# Mutating a minibinder against a DUF2314 domain-containing protein

Our target was a DUF2314 domain-containing protein from Cellulomonas.

Target sequence: MNLFRRSTPWTLADAVDRHARVPGAEATSALEVGDAVKLVVVPRDGLEERVWVRVTAVGDEELVGSLRSDPAELRGLHAGDAVTFERRHVLAIARRQPSDSPETPSEPDATVGK

Starting binder sequence: QNNESKYSYRLEANVGGKPYTFENKEEMKKFIEKMMKIDPSELSEDEKILLLMVIDGYLFILEMMKEDLEEELAAAQ

Here is the predicted structure of the unmutated complex.
């Protein structure tokens, strides 16, 4: 029985199994193309890695994203690869939105919009 | 529209059953600076997990913003 493999030598961990909970159902149901999500990739052998994936397609049950950087040690997965995931895999969301300009420099701290 | 270098990124996470939202990189930076002043032995497990997630998210968002700026500069040529 090959429950941990479909087409790759790695699987995704459920967020709840990693001391994090999936952002609420509303937040993950609101995912759109252009957002990014953090996932845990679990290889057959070796250490798991946390990776960021930019969402490229949103389906009812599955989403697809593009991996943003090569994993440090994991083989068979490279930057630009498509990663299919489900909302239960999501540890965190980086939601892309129109910029808020920082306050103009009435603030004494060093950096407007840094 | 010509302000892609002005995208902001909101970080959303759930740690210990509690939702956390950071509206932009400045909120993340302020949170990191505040938490890094606290002795690590005084942070709860959930606080450590959250801090690591925010640090990682902050670094990722900076890279995204760097890419946004690179695209803007290339488009100006």
């Amino acid at each position: 029985m090959n429950l941990f493999r479909r087409s790759t030598p790695w699987t995704l961990a459920d967020a709840v199994d990693r001391h994090a909970r999936v952002p609420g159902a509303e937040a993950t149901s609101a995912l759109e193309v252009g957002d990014a999500v953090k996932l845990v990739v679990v290889p057959r052998d070796g250490l798991e890695e946390r990776v960021w994936v930019r969402v490229t397609a949103v389906g009812d049950e599955e989403l697809v994203g593009s991996l943003r950087s090569d994993p440090a040690e994991l083989r068979g997965l490279h930057a630009g690869d498509a990663v299919t995931f489900e909302r239960r895999h999501v540890l965190a969301i980086a939601r892309r939105q129109p910029s808020d300009s920082p306050e103009t420099p009435s603030e004494p701290d060093a950096t407007v919009g840094k | 529209q010509n302000n892609e270098s002005k995208y902001s990124y909101r970080l959303e996470a759930n740690v210990g059953g509690k939702p956390y939202t950071f509206e932009n990189k400045e909120e993340m930076k302020k949170f990191i600076e505040k938490m890094m002043k606290i002795d690590p032995s005084e942070l709860s497990e959930d606080e450590k997990i959250l801090l690591l997630m925010v640090i990682d998210g902050y670094l990722f968002i900076l890279e995204m913003m760097k890419e946004d700026l690179e695209e803007e500069l290339a488009a100006a040529q």

Every structure and change in binding here came from a model's prediction of the interface, not from measurement.

## Step 1: Y9Q + E45F + I49S + F60W

We began with two binder aromatics. Y9, on the first strand, rested against target R96, and F60, on the second helix, sat among target A36, W52, R68 and A94. E45 and I49, on that same helix, had no steady partner.

The mutations were predicted to weaken binding severely, and the variant could not be placed with confidence. Perhaps tryptophan was too bulky or glutamine too poor a packing surface, but we could not separate the four effects.

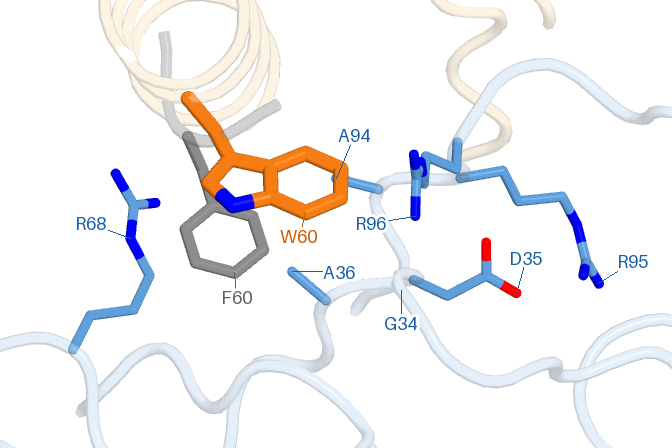
F60W is shown near target A36, R68 and A94, with the old side chain gray, the new one orange and target residues blue. Here and below, any dashes link polar atoms that lie close in one sampled model; the text counts only contacts that most of the models share.

## Step 2: Y7Q + G17E + E23Q + F60W

Here F60W returned in different company. On the binder's first strand, Y7 leaned on target R96, while loop residues G17 and E23 only grazed target R21 and Q97, respectively.

Again predicted binding weakened sharply, leaving no reliable pose. The shared tryptophan became a suspect, although each variant had also given up a tyrosine beside target R96.

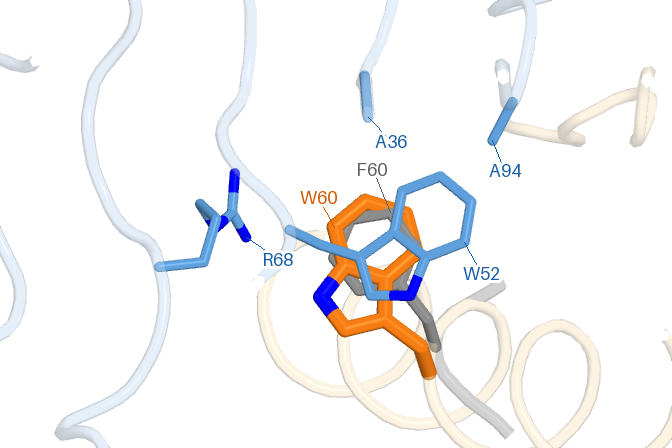
F60W appears among target A36, W52, R68 and A94.

## Step 3: K6N + E12K

Binder K6, in a loop, hydrogen-bonded to target S99 through its backbone. E12, on the first strand, paired its backbone with target I93 and formed a salt bridge with target R95.

This pair was predicted to weaken binding greatly. With no trustworthy pose, we could only infer a cause: lysine at position 12 may have been repelled by the arginine that glutamate had attracted.

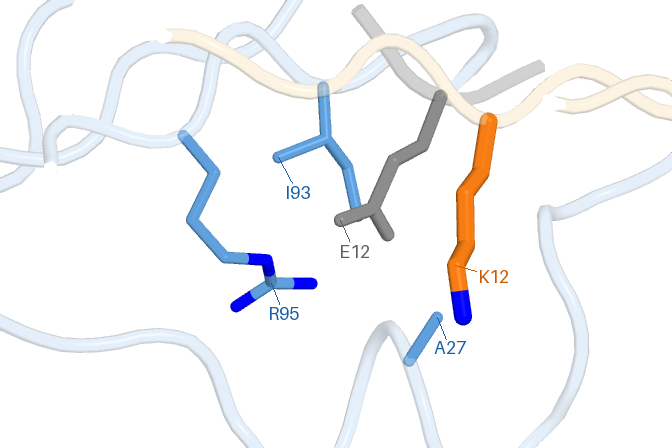
E12K is overlaid on the parent's pose beside target A27, I93 and R95.

## Step 4: S8A + A13G + F60L + E67F

On the binder's first strand, S8 paired with the backbone of target Q97, and A13 brushed target L91 and A92. On the second helix, F60 occupied its site by target W52, and E67 formed a salt bridge with target R68.

Modelled binding came out much weaker. The pose shifted: L60 reached target W52 and R68 but not A36 or A94, and F67 hardly met R68. Binder A8 kept its backbone bond, I61 lost target A94, and M64 gained target A36. Thinner packing and the missing salt bridge plausibly both contributed.

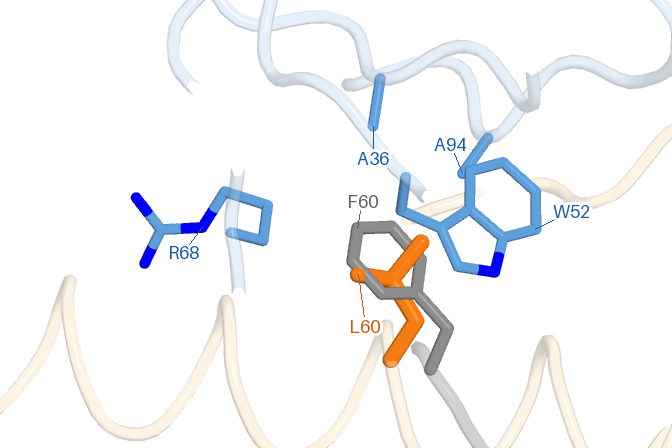
F60L is drawn with target A36, W52, R68 and A94.

## Step 5: E12I + E27A

What about a hydrophobic residue at binder position 12, in place of the glutamate that bridged to target R95? Alongside it came a mutation of E27, on the first helix, which had no stable target contact.

Together they were predicted to strengthen binding, and this variant became the parent. I12 kept the backbone bond to target I93 and packed against target A27 and R95. Binder S8 gained a hydrogen bond to target Q97, and Y9 gained packing on target A94 and R95. Isoleucine favors strands and can lie along arginine's hydrocarbon stem, so it seemed the likelier contributor, though it was never tested alone.

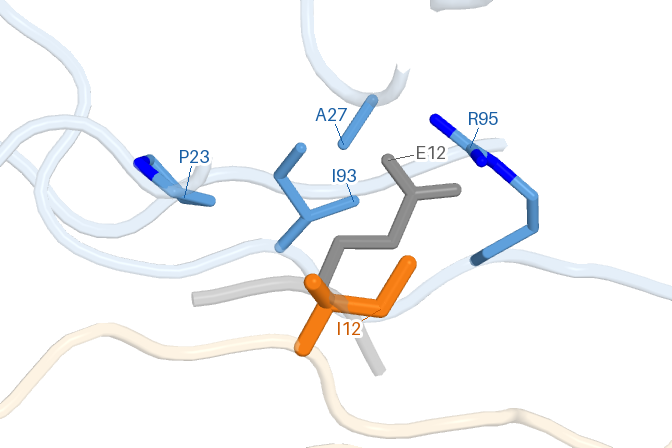
E12I is shown beside target P23, A27, I93 and R95.

## Step 6: Y7W + S8E + K18N + F31L

In the new parent, Y7 lay against target R96 and S8 hydrogen-bonded to target Q97. K18, on the second strand, skimmed target G113, and F31, on the first helix, made no lasting target contact.

The prediction was a large weakening of binding. Yet W7 spread across target R96, Q97 and P98. E8 kept its backbone pairing and touched target S99, but lost serine's additional bond to Q97, and binder E23 lost its bond there too. These contacts hardly explained so large a drop; F31L may have disturbed the binder's own fold.

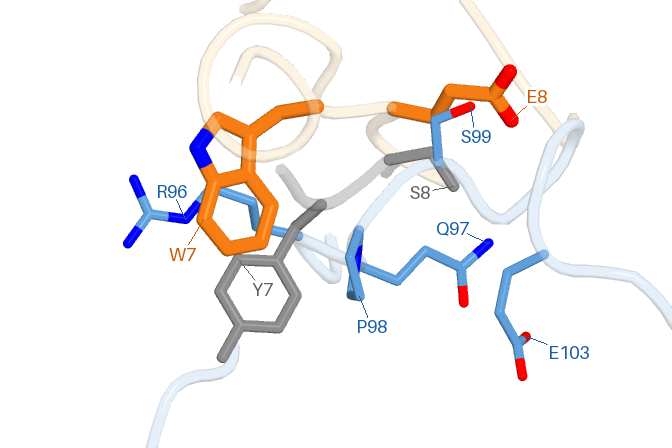
S8E and Y7W appear along target R96, Q97, P98 and S99.

## Step 7: S8G + R10K

Both of these binder strand residues paired with the target's backbone, S8 at Q97 and R10 at R95. Serine added another hydrogen bond to its partner, and arginine added packing.

Predicted binding was essentially unchanged, so the parent stayed. Both backbone bonds survived, G8 lacked the extra bond, and K10 packed against target Q97 instead. The main chain apparently did most of the work here.

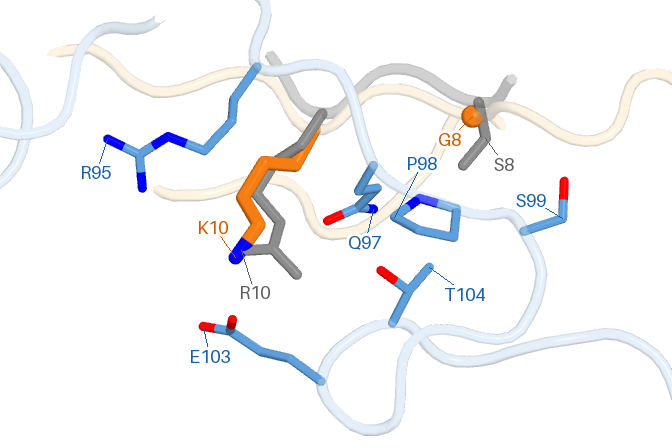
R10K and S8G are drawn near target R95, Q97 and S99.

## Step 8: E4P + D46S

Binder E4, in the opening loop, scarcely reached target S99. D46, on the second helix, hydrogen-bonded to target H19.

The mutations left modelled binding about where it was and were not kept. Neither new residue held a target contact, which suggested that this bond to H19 was dispensable.

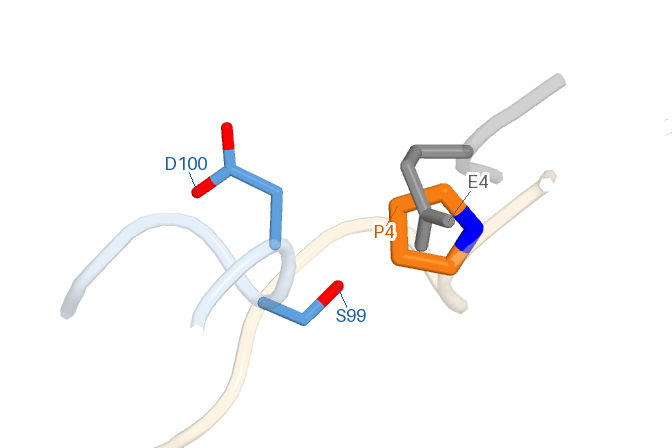
E4P is shown near target S99 and D100, with the parent overlaid on the new pose.

## Step 9: K6E + Y20L + F31A + E47Y

Recall that binder K6 held target S99 through its backbone. Y20, on the second strand, rested on target A110, while the helical residues F31 and E47 had no steady target partners.

Binding was predicted to weaken substantially. E6 retained the backbone bonds, but L20 lost its contact. Elsewhere, binder N14 lost its backbone bond to target R21 while gaining packing on V22, I49 left target H19, and R10 approached the like charge of target R95. Such scattered effects hinted that removing two aromatics had altered the binder's internal packing.

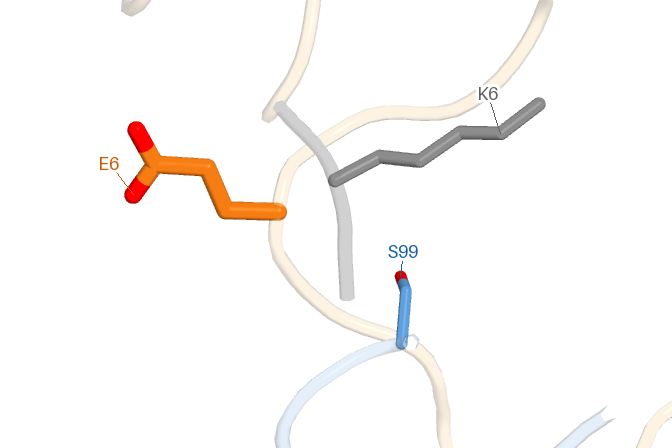
K6E appears beside target S99, with the parent superimposed on the new pose.

## Step 10: Y9W + P19A + D56M + M64K

The parent's Y9 hydrogen-bonded to target R54 and packed along A94, R95 and R96. On the binder's second helix, D56 made a salt bridge with target K38 and a hydrogen bond to W52, and M64 lay against target R54. P19, on the second strand, grazed target T111.

Expected binding fell steeply, and no dependable pose emerged. Methionine could not replace aspartate's polar bonds, lysine may have repelled target R54, and tryptophan may not have fitted.

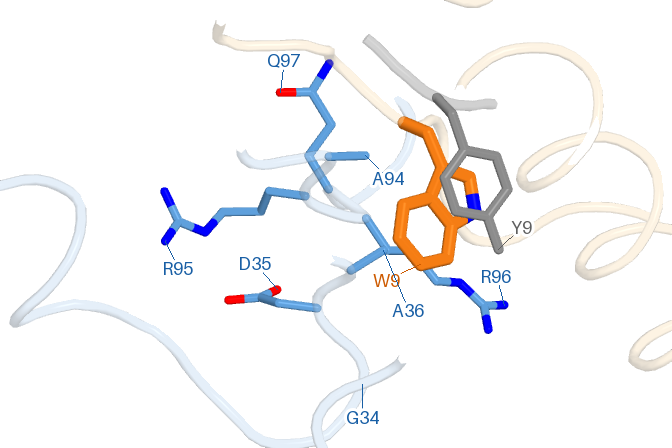
Y9W is drawn with target G34, A36, A94, R95 and R96.

## Step 11: A13K + Y20K

Next, each binder strand received a lysine. A13 had lightly touched target L91 and A92, and Y20 had packed against target A110.

These were predicted to weaken binding drastically, and the binder's placement became uncertain. A long, charged side chain probably suited the nonpolar surroundings of position 13 poorly, though losing the Y20 ring could also have mattered.

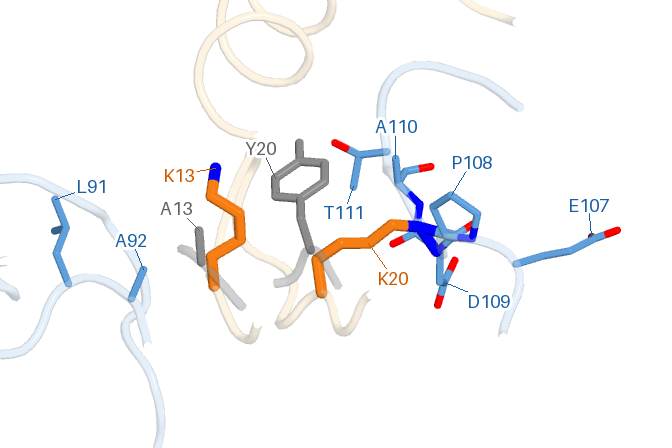
Y20K and A13K are shown with target L91, A92, D109 and A110.

## Step 12: Y9R + D56S

We returned to binder Y9, which bonded to target R54 and lay along A94 to R96, and binder D56, which engaged target K38 and W52.

The result was weaker predicted binding. R9 bonded to the backbone of target G34 and A94 and still packed on R95 and R96, but sat near the positive charges of R54 and R96. S56 kept only a hydrogen bond to target K38, while binder M53 gained packing on target A92. Repulsion and the lost W52 bond probably outweighed the gains.

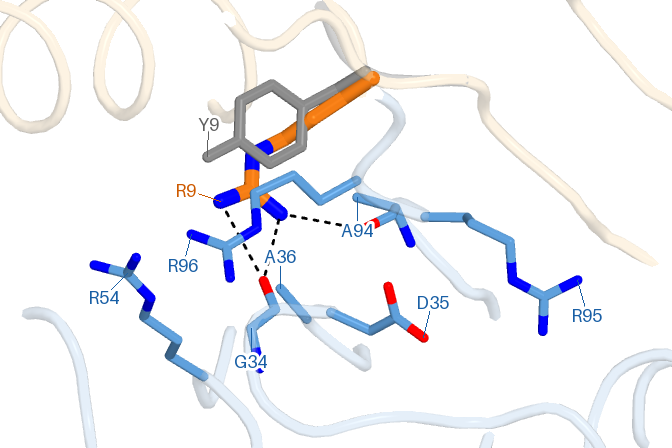
Y9R appears among target G34, R54, A94, R95 and R96.

## Step 13: Y9E + N14E + D46H + E67A

Now binder Y9, beside target R54 and R96, took the opposite charge. N14, on the same strand, had packed on target R21 and paired with its backbone. D46 had bonded to target H19, and E67 had bridged to target R68.

Computed binding weakened dramatically, with no convincing pose to inspect. A complementary charge at position 9 may have been a poor substitute for a ring, but the other mutations, including removal of the E67 charge, clouded that reading.

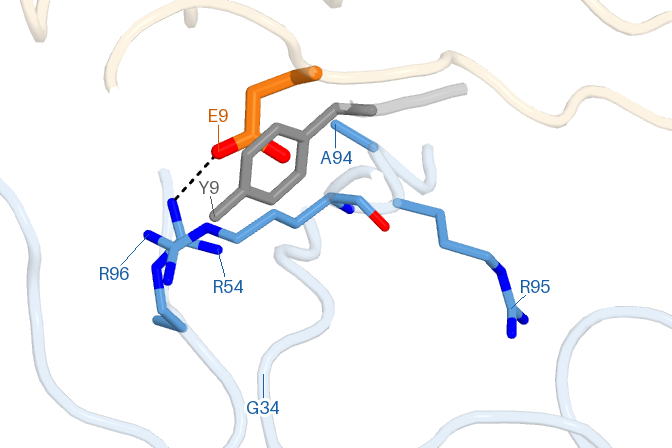
Y9E is drawn near target R54, A94, R95 and R96.

## Step 14: S8E + F60Y

Binder S8 hydrogen-bonded to target Q97. F60, packed among target A36, W52, R68 and A94, acquired just a hydroxyl group.

The pair was predicted to weaken binding. E8 kept the bonds to target Q97 and added packing on Q97 and S99, but binder Y60 and Y9 both lost target A94. The hydroxyl may have unsettled that cluster, although glutamate, also present in step 6, could not be cleared.

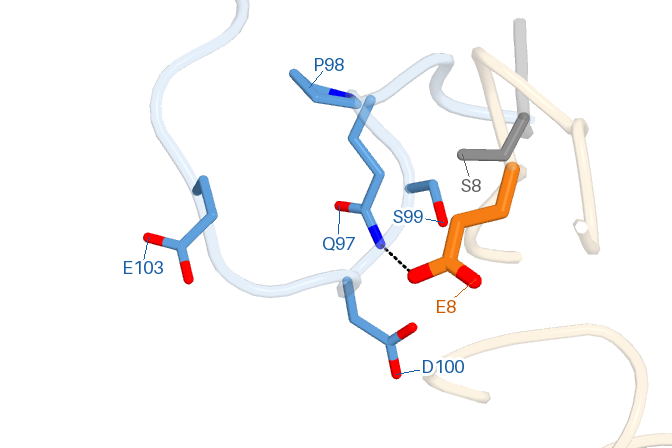
S8E is shown beside target Q97, P98, S99 and D100.

## Step 15: K6R + G57R + F60Y + E67Y

Three of these mutations lay on the binder's second helix, where G57 just reached target W52, F60 packed against it, and E67 paired with target R68. Loop residue K6 bonded to target S99.

Far weaker binding was predicted, and the complex had no well-defined pose. Arginine in a space previously holding only glycine may have crowded target W52, on top of the lost salt bridge.

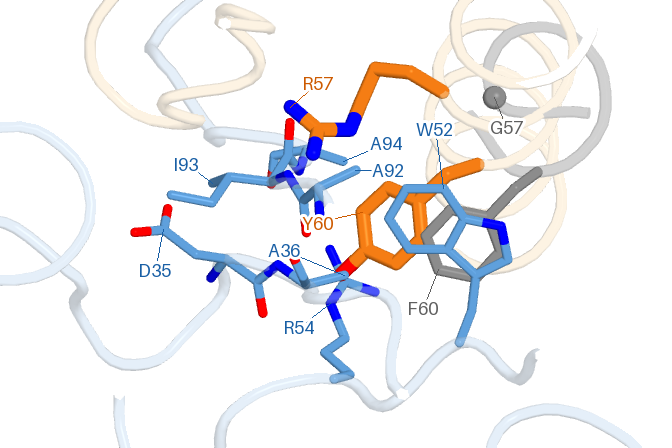
F60Y and G57R are overlaid on the parent's pose near target A36, W52, R54 and A94.

## Step 16: R10K + A13V + N14D + D56N

Along the binder's first strand, R10 paired with target R95, A13 brushed target L91 and A92, and N14 paired with target R21. On the helix, D56 held target K38 and W52.

This combination was predicted to strengthen binding and became the parent. V13 packed against target A92, K10 and D14 preserved their predecessors' contacts, and N56 hydrogen-bonded to both target K38 and W52. Binder M53 gained target A20, while F60 lost target A94, so that contact was evidently not essential. Valine may have filled spare room, and aspartate may have suited the charge of target R21, but no mutation was isolated.

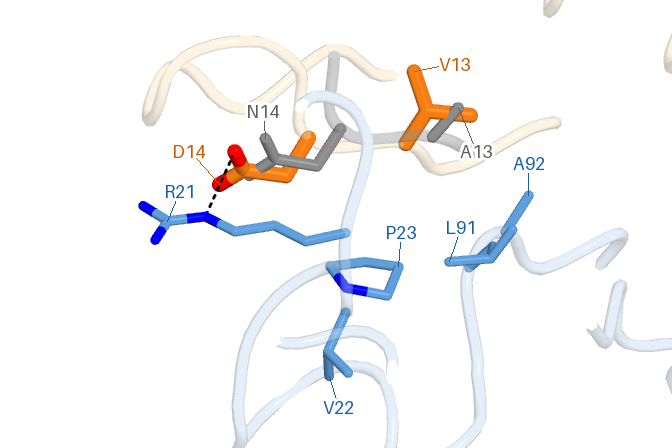
N14D and A13V appear with target R21, V22, L91 and A92.

## Step 17: Y7K + K10E + D14N + E23K

In this parent, Y7 packed on target R96 and made a backbone bond to S99. Binder K10 and D14 paired with target R95 and R21, respectively, and loop residue E23 made a backbone bond to target Q97.

Predicted binding weakened. E10 did gain a salt bridge with target R95 and a hydrogen bond to Q97, and F60 regained target A94. K7 still touched target R96 and N14 kept its contacts, but K23 only skimmed Q97. Binder K6, S8 and G16 lost bonds to target S99, Q97 and H19, respectively. The new salt bridge apparently could not offset loosening at both ends of the strand.

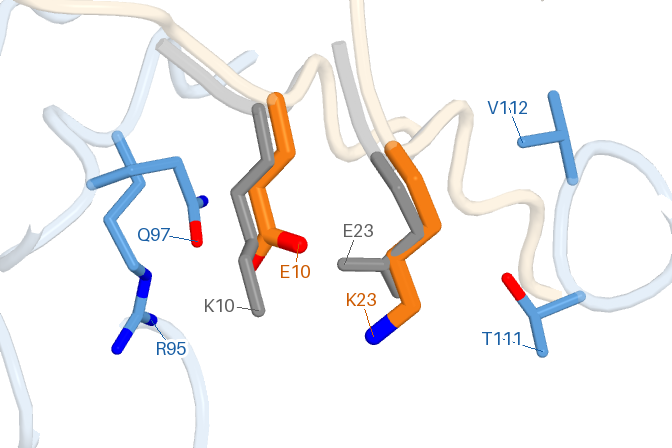
K10E and E23K are drawn with target R95, Q97, T111 and V112.

## Step 18: S8G + K30A + E45L + E70A

Binder S8 now bonded to both target Q97 and S99. K30, on the first helix, and E45 and E70, on the second, had no persistent target contacts.

Modelled binding held roughly level, and the parent was retained. G8 kept only its backbone pairing with target Q97, D14 lost its packing on target R21, and the new helix residues stayed clear of the target. As in step 7, serine's side chain seemed optional.

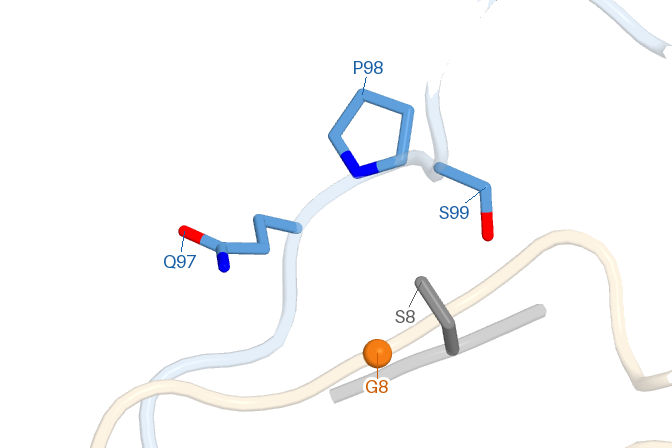
S8G is shown beside target Q97, P98 and S99.

## What this target wants from a binder

The best design came from step 16 and carried R10K + E12I + A13V + N14D + E27A + D56N. It was predicted to bind far more strongly than the start.

Final binder sequence: QNNESKYSYKLIVDVGGKPYTFENKEAMKKFIEKMMKIDPSELSEDEKILLLMVINGYLFILEMMKEDLEEELAAAQ

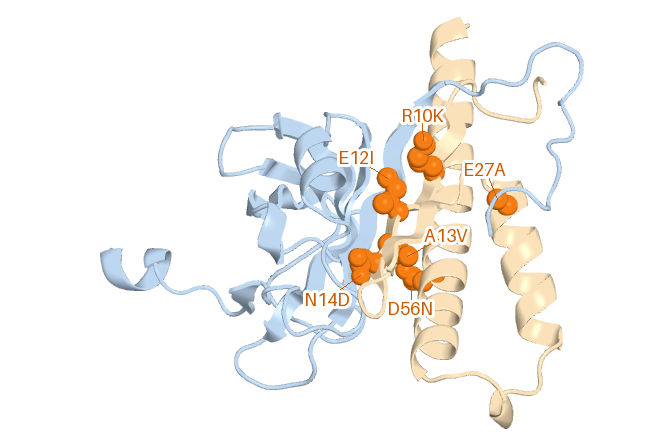
The whole final complex is shown with the target pale blue, the binder pale orange and side chains that differ from the start as orange spheres.

So what did the predictions favor? First, a binder strand whose positions 8, 10 and 12 paired with the backbone of target Q97, R95 and I93, with further backbone bonds to target S99 and R21 at either end. The favored strand had branched hydrophobic residues at 12 and 13, aspartate at 14, and tyrosines at 7 and 9 against target R96. Position 8 accepted serine or glycine, and position 10 arginine or lysine.

Second, they favored a helix covering target W52. That meant phenylalanine at binder position 60, asparagine or aspartate at 56 to reach target K38 and W52, nonpolar packing from I61 and M64, and acidic residues at 67 and 68 facing target R68 and R54, respectively.

They disfavored variants with positive charge at binder positions 9, 12, 13, 57 or 64, and those replacing K6, Y7, Y9, Y20, F31, F60 or E67. Because mutations always came in groups, each of these preferences remained an inference.